# Fitting two helices to an acidic face of an M67 metallopeptidase

The site on this M67 family metallopeptidase, from a Chloroflexota bacterium, posed a mixed chemical problem. A helix rich in glutamates lay beside loops carrying exposed tryptophans and prolines, so a binder had to cover nonpolar surface while accommodating the charges around it. The starting design, a 66-residue minibinder, approached it with two helices.

Target sequence: MTFTVPGPVMDEINGHGEKSYPEEGAGLILGLSEGEHREARQVLPMPNHFDSHKRGRRYRLDPQEILQAEERAEQLGLEVIGVFHSHPDHPSAPSQTDLDWAVPWYVYLITSIEKGAASETRAWRMLEDHSRMVEEILEIKDGDG

Starting binder: QKSLRDIALEAYLEALISFRKLRREVRASGGSESSREEYKELRQLVLIYMLLYFEAIEEEEDREDR

Predicted structure:
Amino acid sequence: MTFTVPGPVMDEINGHGEKSYPEEGAGLILGLSEGEHREARQVLPMPNHFDSHKRGRRYRLDPQEILQAEERAEQLGLEVIGVFHSHPDHPSAPSQTDLDWAVPWYVYLITSIEKGAASETRAWRMLEDHSRMVEEILEIKDGDG
Amino acid sequence: QKSLRDIALEAYLEALISFRKLRREVRASGGSESSREEYKELRQLVLIYMLLYFEAIEEEEDREDR
């Protein structure tokens, strides 16, 4: 699968991760999906509910907010096609918590924030049998192109 | 033997897939009254199963923290 992100959208993802540093930033990706290709159109940065009611969680989105995002996507003619979040001072690869919470279908963009600056983003997807996440092709579109 | 987490994940994914499929059909066709009712029911099921899945993950992580 190829996941395409316009430059301005990637800038928003990077910016949210940088503003959240040293905490994880997170949000949802709205876009289009067709066959083996997804294209991001916009993002919805969201509050990280880390301290809501379960200790030891670094990243959590509220199910009500996820469903509201699904409704907003419908109003825009889009879909929720993925999740983005940042790893402060850690690689752009899934943690054990990311593996535990991953839902097959969504593409997960993980952005490494190194000393407060966005460094690398990789795209990941959980297999249908929930056995492991695999890296997907991430393509950043030139905003001037 | 499936764990509670696996059962909840399967239910959530099935509900989500059905919800997205029905939403596309309603968009494409203008939707009948019965399709709109089914859409509302599936939306509620997705929420319920998402909550159950998240609870199951949290309970298993708490239990395995020995």

All structures and outcomes here were computed, with each model judged at its interface, and none was measured. Each step altered the best design so far and was compared with it.

## Step 1: Arg5Ser

Arg5Ser, near the start of the binder's first helix, was expected to hurt binding. Arg5 had formed a salt bridge with target Asp100, and the serine variant could not be placed reliably. A short, neutral side chain probably could not replace that pairing, and arginine stayed.

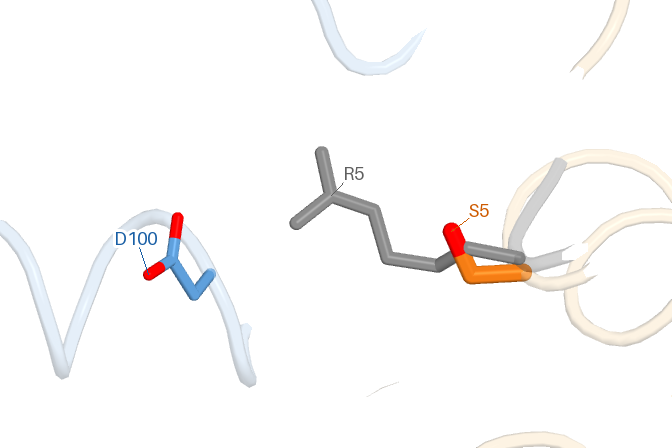
Arg5Ser laid onto the earlier design's pose near target Asp100, with the old side chain gray, the new one orange and target residues blue. Throughout, dashed lines are the polar contacts of just the one model drawn; some don't hold up in repeat predictions, and the text doesn't count them.

## Step 2: Tyr39His + Tyr53Asn

Predicted affinity fell with Tyr39His + Tyr53Asn, both in the second helix. Tyr39 had packed against and hydrogen-bonded to target Glu74, while Tyr53 had reached the backbone of target Asp100. No convincing complex emerged. Either shorter side chain may have fallen short of its partner, and both tyrosines were kept.

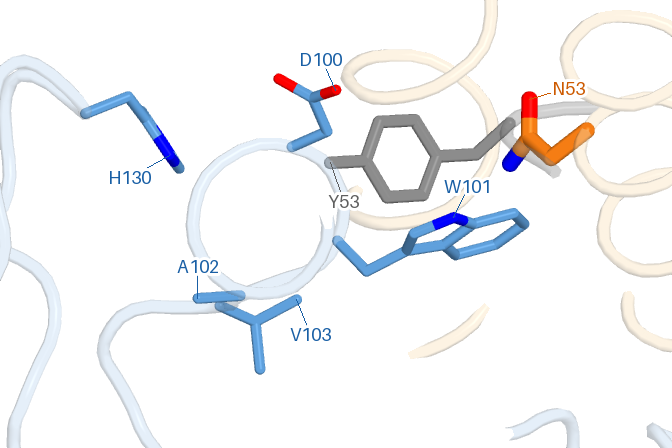
Tyr53Asn beside target Asp100, Trp101, Ala102, Val103 and His130.

## Step 3: Leu9Glu

Leu9Glu, in the first helix, was predicted to boost binding. Leucine had only rested against target His130, whereas glutamate kept that contact and added a hydrogen bond, a plausible source of the gain. Binder Tyr12 and Leu13 also shifted from target Val103 and Pro104 onto Trp105. This became the best design so far.

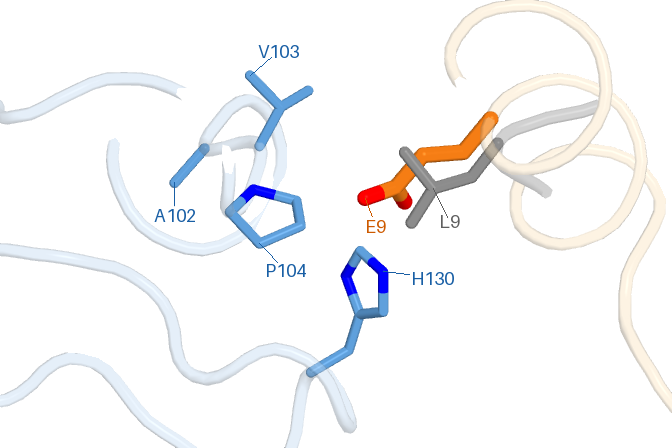
Leu9Glu with target Ala102, Val103, Pro104 and His130.

## Step 4: Leu13Ala + Arg23Gln

The first-helix pair Leu13Ala + Arg23Gln was far inferior by the score. Leu13 had covered target Trp105, and Arg23 had made a salt bridge with target Glu70 and lain against Glu74. The variant had no dependable binding mode and was dropped. Nonpolar bulk and a charge had gone together, so neither loss could be singled out.

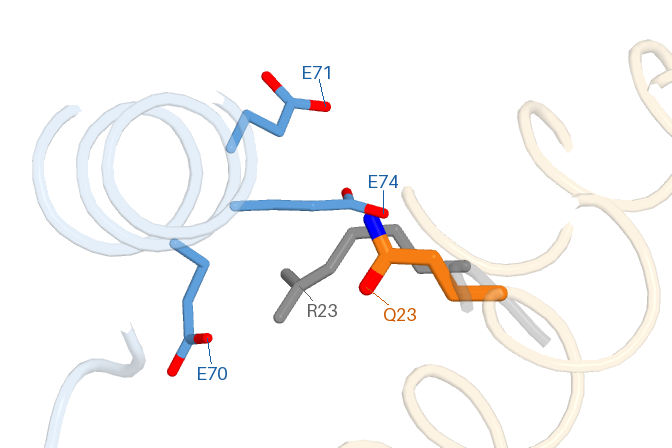
Arg23Gln laid onto the earlier design's pose, near target Glu70, Glu71 and Glu74.

## Step 5: Tyr12Trp

With Tyr12Trp, predicted affinity rose sharply. Tyrosine had packed against target Trp105, but the larger indole spanned both Trp105 and Val103, probably covering this nonpolar loop more completely. Elsewhere, binder Arg20 gained a salt bridge with target Glu79, and binder Tyr53 a hydrogen bond to the backbone of target Ala102. Trp12 was carried forward.

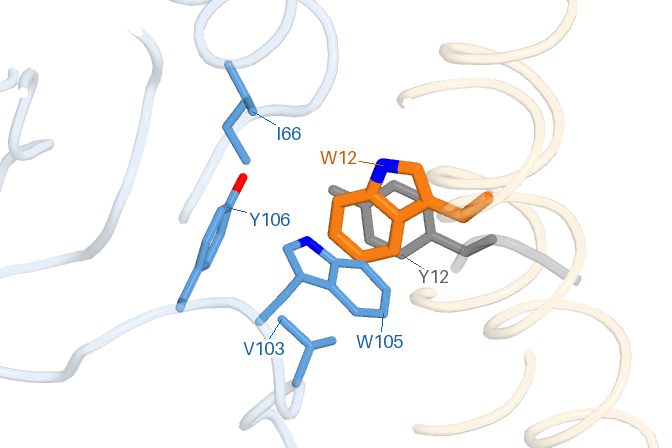
Tyr12Trp among target Ile66, Val103, Trp105 and Tyr106.

## Step 6: Glu9Leu + Val46Ile

Glu9Leu + Val46Ile was expected to reduce affinity greatly. Leu9 touched target Val103, Trp105 and His130 but could not hydrogen-bond to the histidine. In the second helix, Ile46 lost valine's hold on target Leu67, and binder Arg27 lost its salt bridge with target Glu74. The result agreed with step 3, though Ile46 may have shared the blame. Neither replacement was kept.

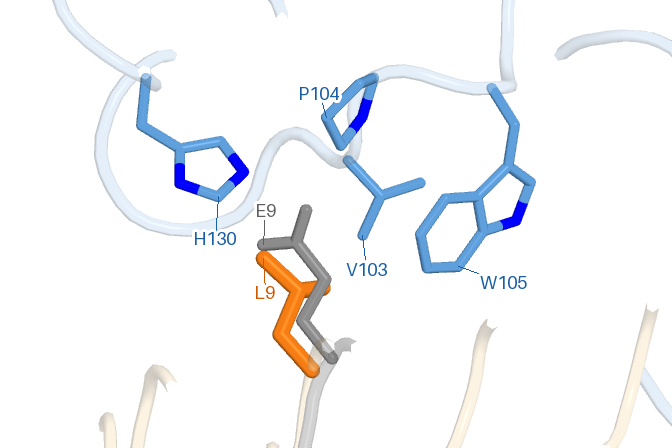
Glu9Leu against target Val103, Pro104, Trp105 and His130.

## Step 7: Glu9Asp + Ile57Ala

A steep fall in predicted affinity followed Glu9Asp + Ile57Ala. Aspartate still hydrogen-bonded to target His130 but no longer packed against it. Ala57, in the second helix, still touched target Trp101, though with only a methyl group. Thinner packing at either position could have outweighed the few contacts gained elsewhere, and the pair was discarded.

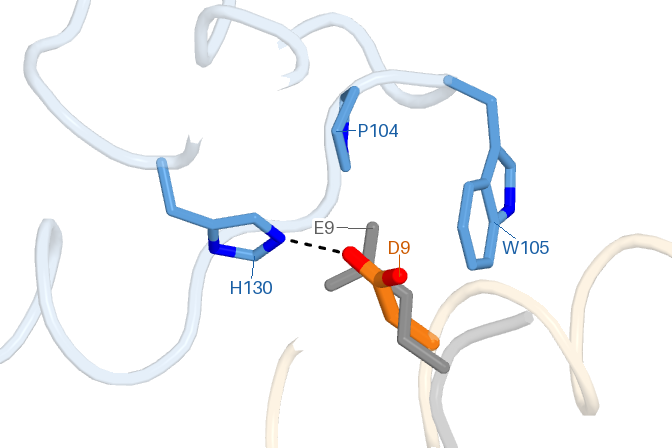
Glu9Asp near target Pro104, Trp105 and His130.

## Step 8: Arg5Lys + Ile57Val

Arg5Lys + Ile57Val was expected to help. By then Arg5 was hydrogen-bonding to the backbone of target Asp100, and lysine did the same. Valine kept isoleucine's contact with target Trp101 and added one with Asp100, against which binder Glu61 now packed too. The loop may have seated more snugly, but the credit could not be divided. Both replacements were adopted.

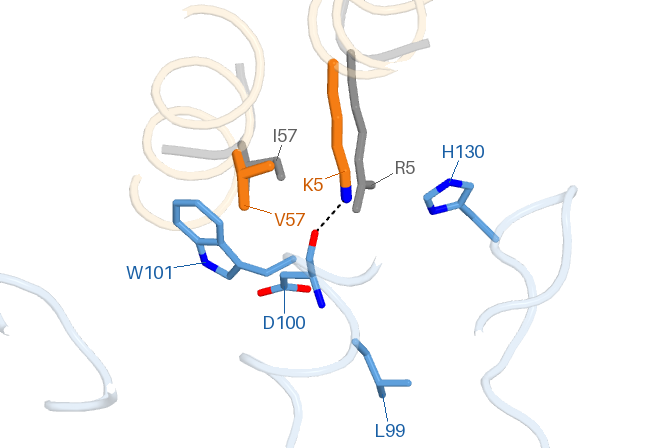
Ile57Val and Arg5Lys around target Leu99, Asp100, Trp101 and His130.

## Step 9: Phe54Leu

Phe54Leu, in the second helix, was predicted to diminish binding severely. Leucine touched target Pro63 and Trp101 just as phenylalanine had, so the contacts alone did not explain the drop. A broad aromatic face may have fitted those two rings better than a branched chain could. Phe54 remained.

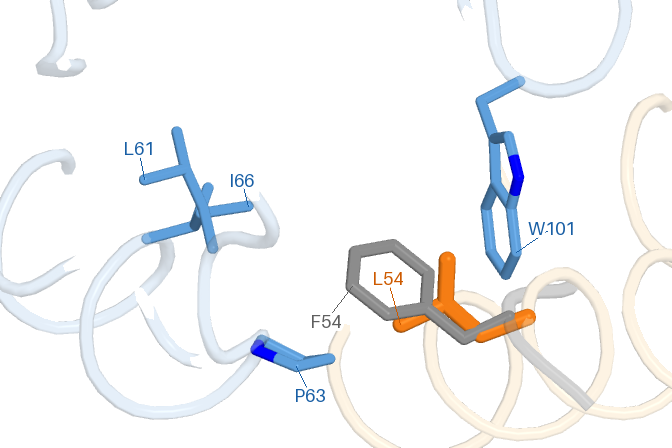
Phe54Leu with target Leu61, Pro63, Ile66 and Trp101.

## Step 10: Arg43Asn

Replacing second-helix Arg43 with asparagine, Arg43Asn, was expected to hurt badly. Arginine had lain along target Leu67 and Glu71 and formed a salt bridge with the latter, while asparagine reached only Leu67. Binder Tyr39 also lost its hydrogen bond to Glu71, and binder Leu16 left target Glu70. Length and positive charge both seemed useful here, and arginine was retained.

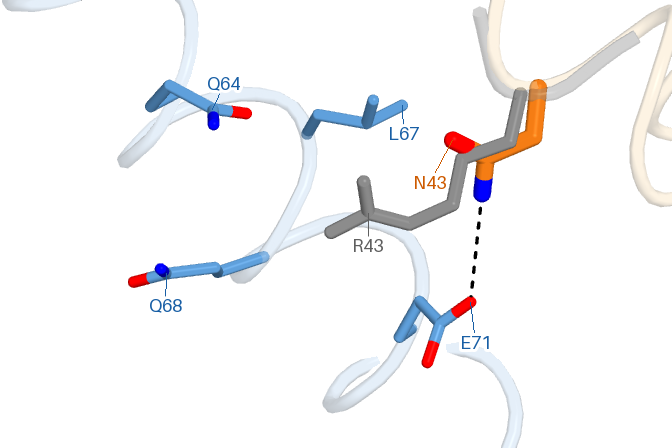
Arg43Asn facing target Gln64, Leu67, Gln68 and Glu71.

## Step 11: Lys5Arg + Glu9Lys

Lys5Arg + Glu9Lys proved much inferior by the score and was set aside. Lys5 had bonded to the backbone of target Asp100, and Glu9 had engaged target Trp105 and His130, but the variant gave no trustworthy complex. Since earlier designs had accommodated Arg5, the charge reversal at position 9 was the likelier cause, although it was not tested alone.

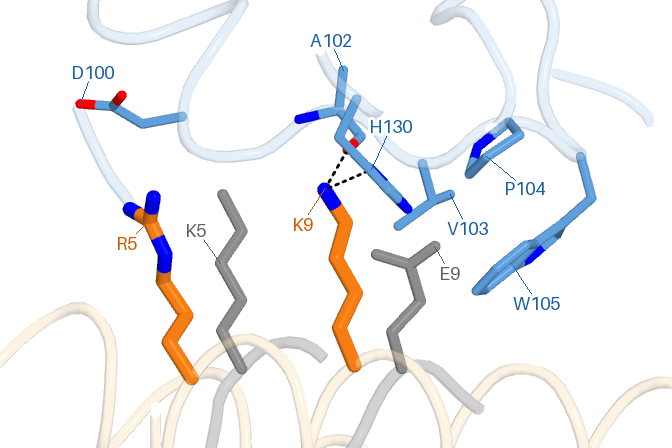
Glu9Lys and Lys5Arg near target Asp100, Val103, Trp105 and His130.

## Step 12: Leu47Val

Predicted affinity dropped heavily with Leu47Val, in the second helix. Leucine had packed on target Pro63 and Gln64, whereas the shorter valine touched Gln64 and Leu67 and left the proline. Binder Arg20 also lost its salt bridge with target Glu79, suggesting that the disturbance spread across the interface. Leu47 stayed.

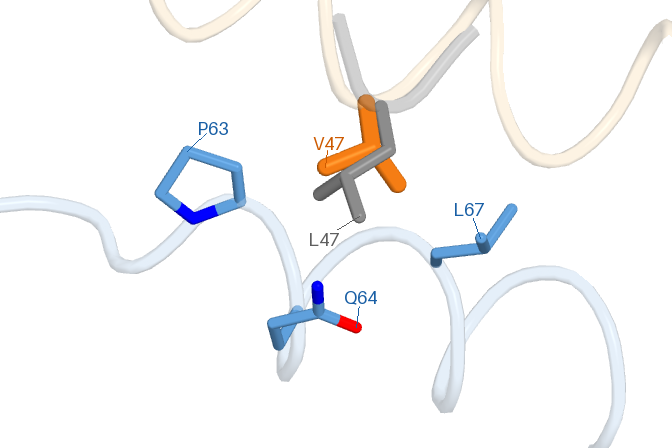
Leu47Val beside target Pro63, Gln64 and Leu67.

## Step 13: Met50Ile

Met50Ile, one turn farther along, left predicted affinity essentially unchanged. Isoleucine preserved methionine's contacts with target Pro63 and Ile66, and binder Phe54 also reached Ile66. A nonpolar side chain of similar volume apparently served equally well. With no clear gain, the best design so far kept methionine.

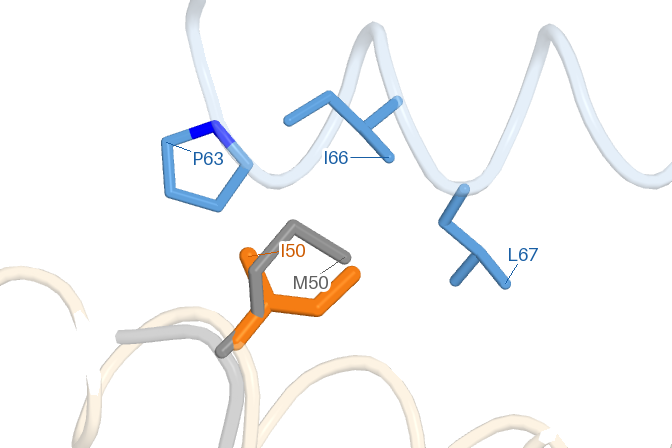
Met50Ile against target Pro63, Ile66 and Leu67.

## Step 14: Met50Val

At the same position, Met50Val was expected to reduce affinity substantially and was not kept. Valine touched target Pro63 but missed Ile66, and binder Phe19 and Arg27 lost their contact with target Leu67 and salt bridge with Glu74, respectively. Because isoleucine, also beta-branched, had been tolerated, insufficient reach was a better explanation than branching.

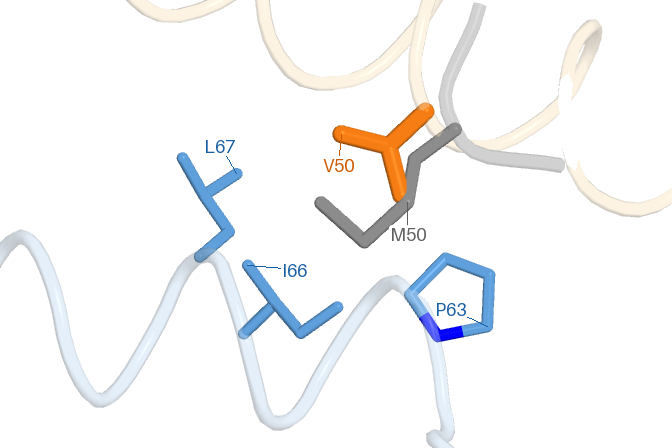
Met50Val against target Pro63, Ile66 and Leu67.

## Step 15: Val57Glu + Glu58Ile

Val57Glu + Glu58Ile was predicted to diminish binding drastically. Val57 had packed on target Asp100 and Trp101, while binder Glu58 had paired with target Arg60 and touched Trp101. The modelled placement became too uncertain to read. The exchange presumably put a carboxylate near Asp100 while removing the partner of Arg60, and either could have been costly. It was rejected.

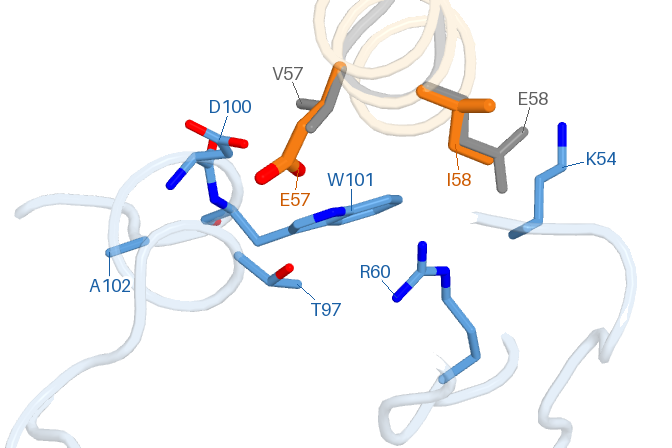
Glu58Ile and Val57Glu laid onto the earlier design's pose, near target Arg60, Asp100 and Trp101.

## Step 16: Glu61Val

Glu61Val, late in the second helix, was about level by the score. Glutamate had sat close to the like charge of target Asp100 but had also hydrogen-bonded to target Trp101. Valine removed both features and still packed on Asp100, so relief and loss may have cancelled. Glu61 was left in place.

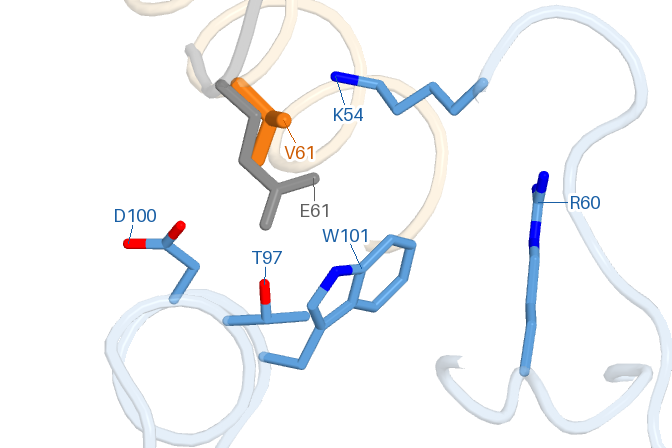
Glu61Val near target Arg60, Thr97, Asp100 and Trp101.

## Step 17: Arg24His + Phe54Val

Arg24His + Phe54Val was expected to hurt considerably. In the first helix, histidine lost arginine's salt bridge with target Glu79 and found no stable partner. Val54 still touched target Pro63 and Trp101, but binder Glu58 no longer paired with target Arg60. Losing the ring echoed step 9, although either replacement could have contributed, and both were discarded.

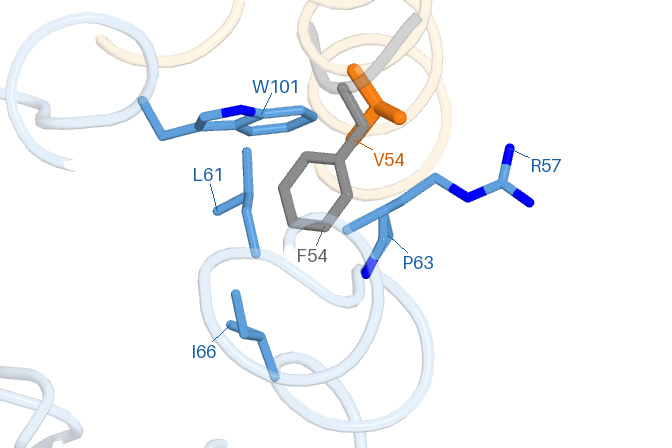
Phe54Val with target Leu61, Pro63, Ile66 and Trp101.

## Step 18: Phe19Leu + Leu47Tyr

Predicted affinity fell with Phe19Leu + Leu47Tyr. Leu19, in the first helix, lost the contact phenylalanine had made with target Leu67. Tyr47 reached that leucine while keeping target Pro63 and Gln64, but binder Arg27 lost its salt bridge with target Glu74. The extra bulk apparently did not compensate, and the design stayed as it was.

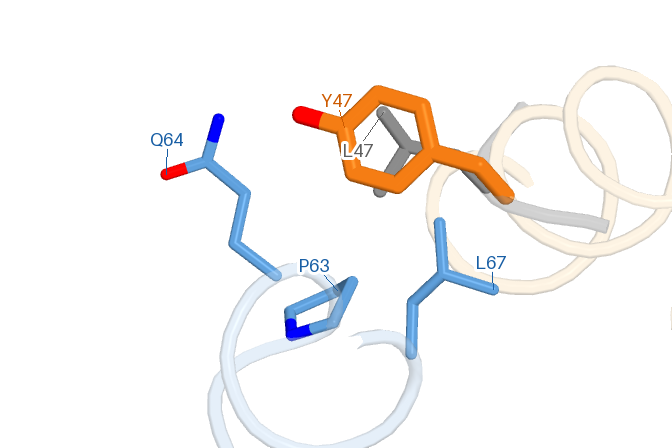
Leu47Tyr over target Pro63, Gln64 and Leu67.

## Step 19: Arg23Ala + Glu64Arg

Arg23Ala + Glu64Arg was expected to enhance affinity. Alanine gave up arginine's salt bridge with target Glu74 and hydrogen bond to the Glu71 backbone, keeping only contact with Glu74. At the end of the second helix, binder Arg64 turned a repulsion from target Asp100 into a salt bridge. That reversal plausibly drove the gain, though it was not isolated. Both replacements were kept.

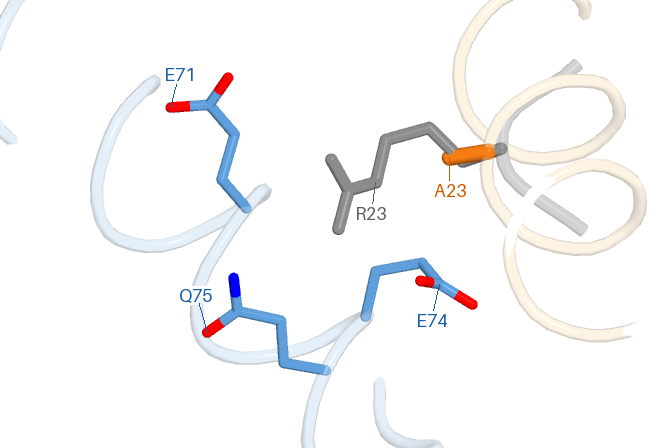
Arg23Ala beside target Glu71, Glu74 and Gln75.

## The resulting design

The best design overall carried Arg5Lys + Leu9Glu + Tyr12Trp + Arg23Ala + Ile57Val + Glu64Arg. It was far superior to the start by the score, and its interface was predicted with confidence.

Final binder: QKSLKDIAEEAWLEALISFRKLAREVRASGGSESSREEYKELRQLVLIYMLLYFEAVEEEEDRRDR

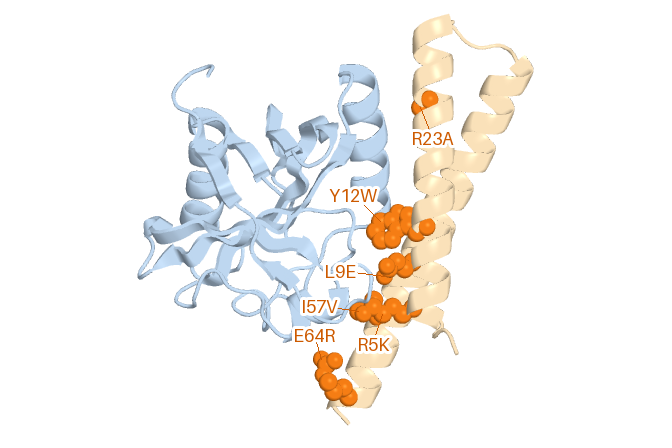
The whole final complex, with the target pale blue, the binder pale orange and side chains differing from the start as orange spheres.

## What this target wants from a binder

The predictions favored well-filled nonpolar contacts. Binder position 12 did best with tryptophan across target Val103 and Trp105, supported by Leu13. Around target Pro63, they favored leucine at binder position 47, methionine or isoleucine at 50 to reach target Ile66, and phenylalanine at 54 against target Trp101. Smaller side chains at these three positions were heavily penalized.

Around that core, the models favored long positive side chains facing the target's acids. The clearest cases were binder Arg43 at target Glu71 and a basic residue at position 5 near target Asp100. Binder Arg20, Arg24, Arg27 and Arg64 followed the same pattern with less direct evidence, whereas Arg23 could be spared in the company of Arg64. Acids had their places too, with binder Glu9 at target His130 and binder Glu58 at target Arg60.

On the weaker evidence of paired replacements, the predictions favored keeping binder Phe19, Tyr39, Val46 and Tyr53, using valine rather than alanine or glutamate at 57, and avoiding aspartate or lysine at 9. Above all, they argued against trimming side chains in the core, even when the shorter residue still touched the same partners.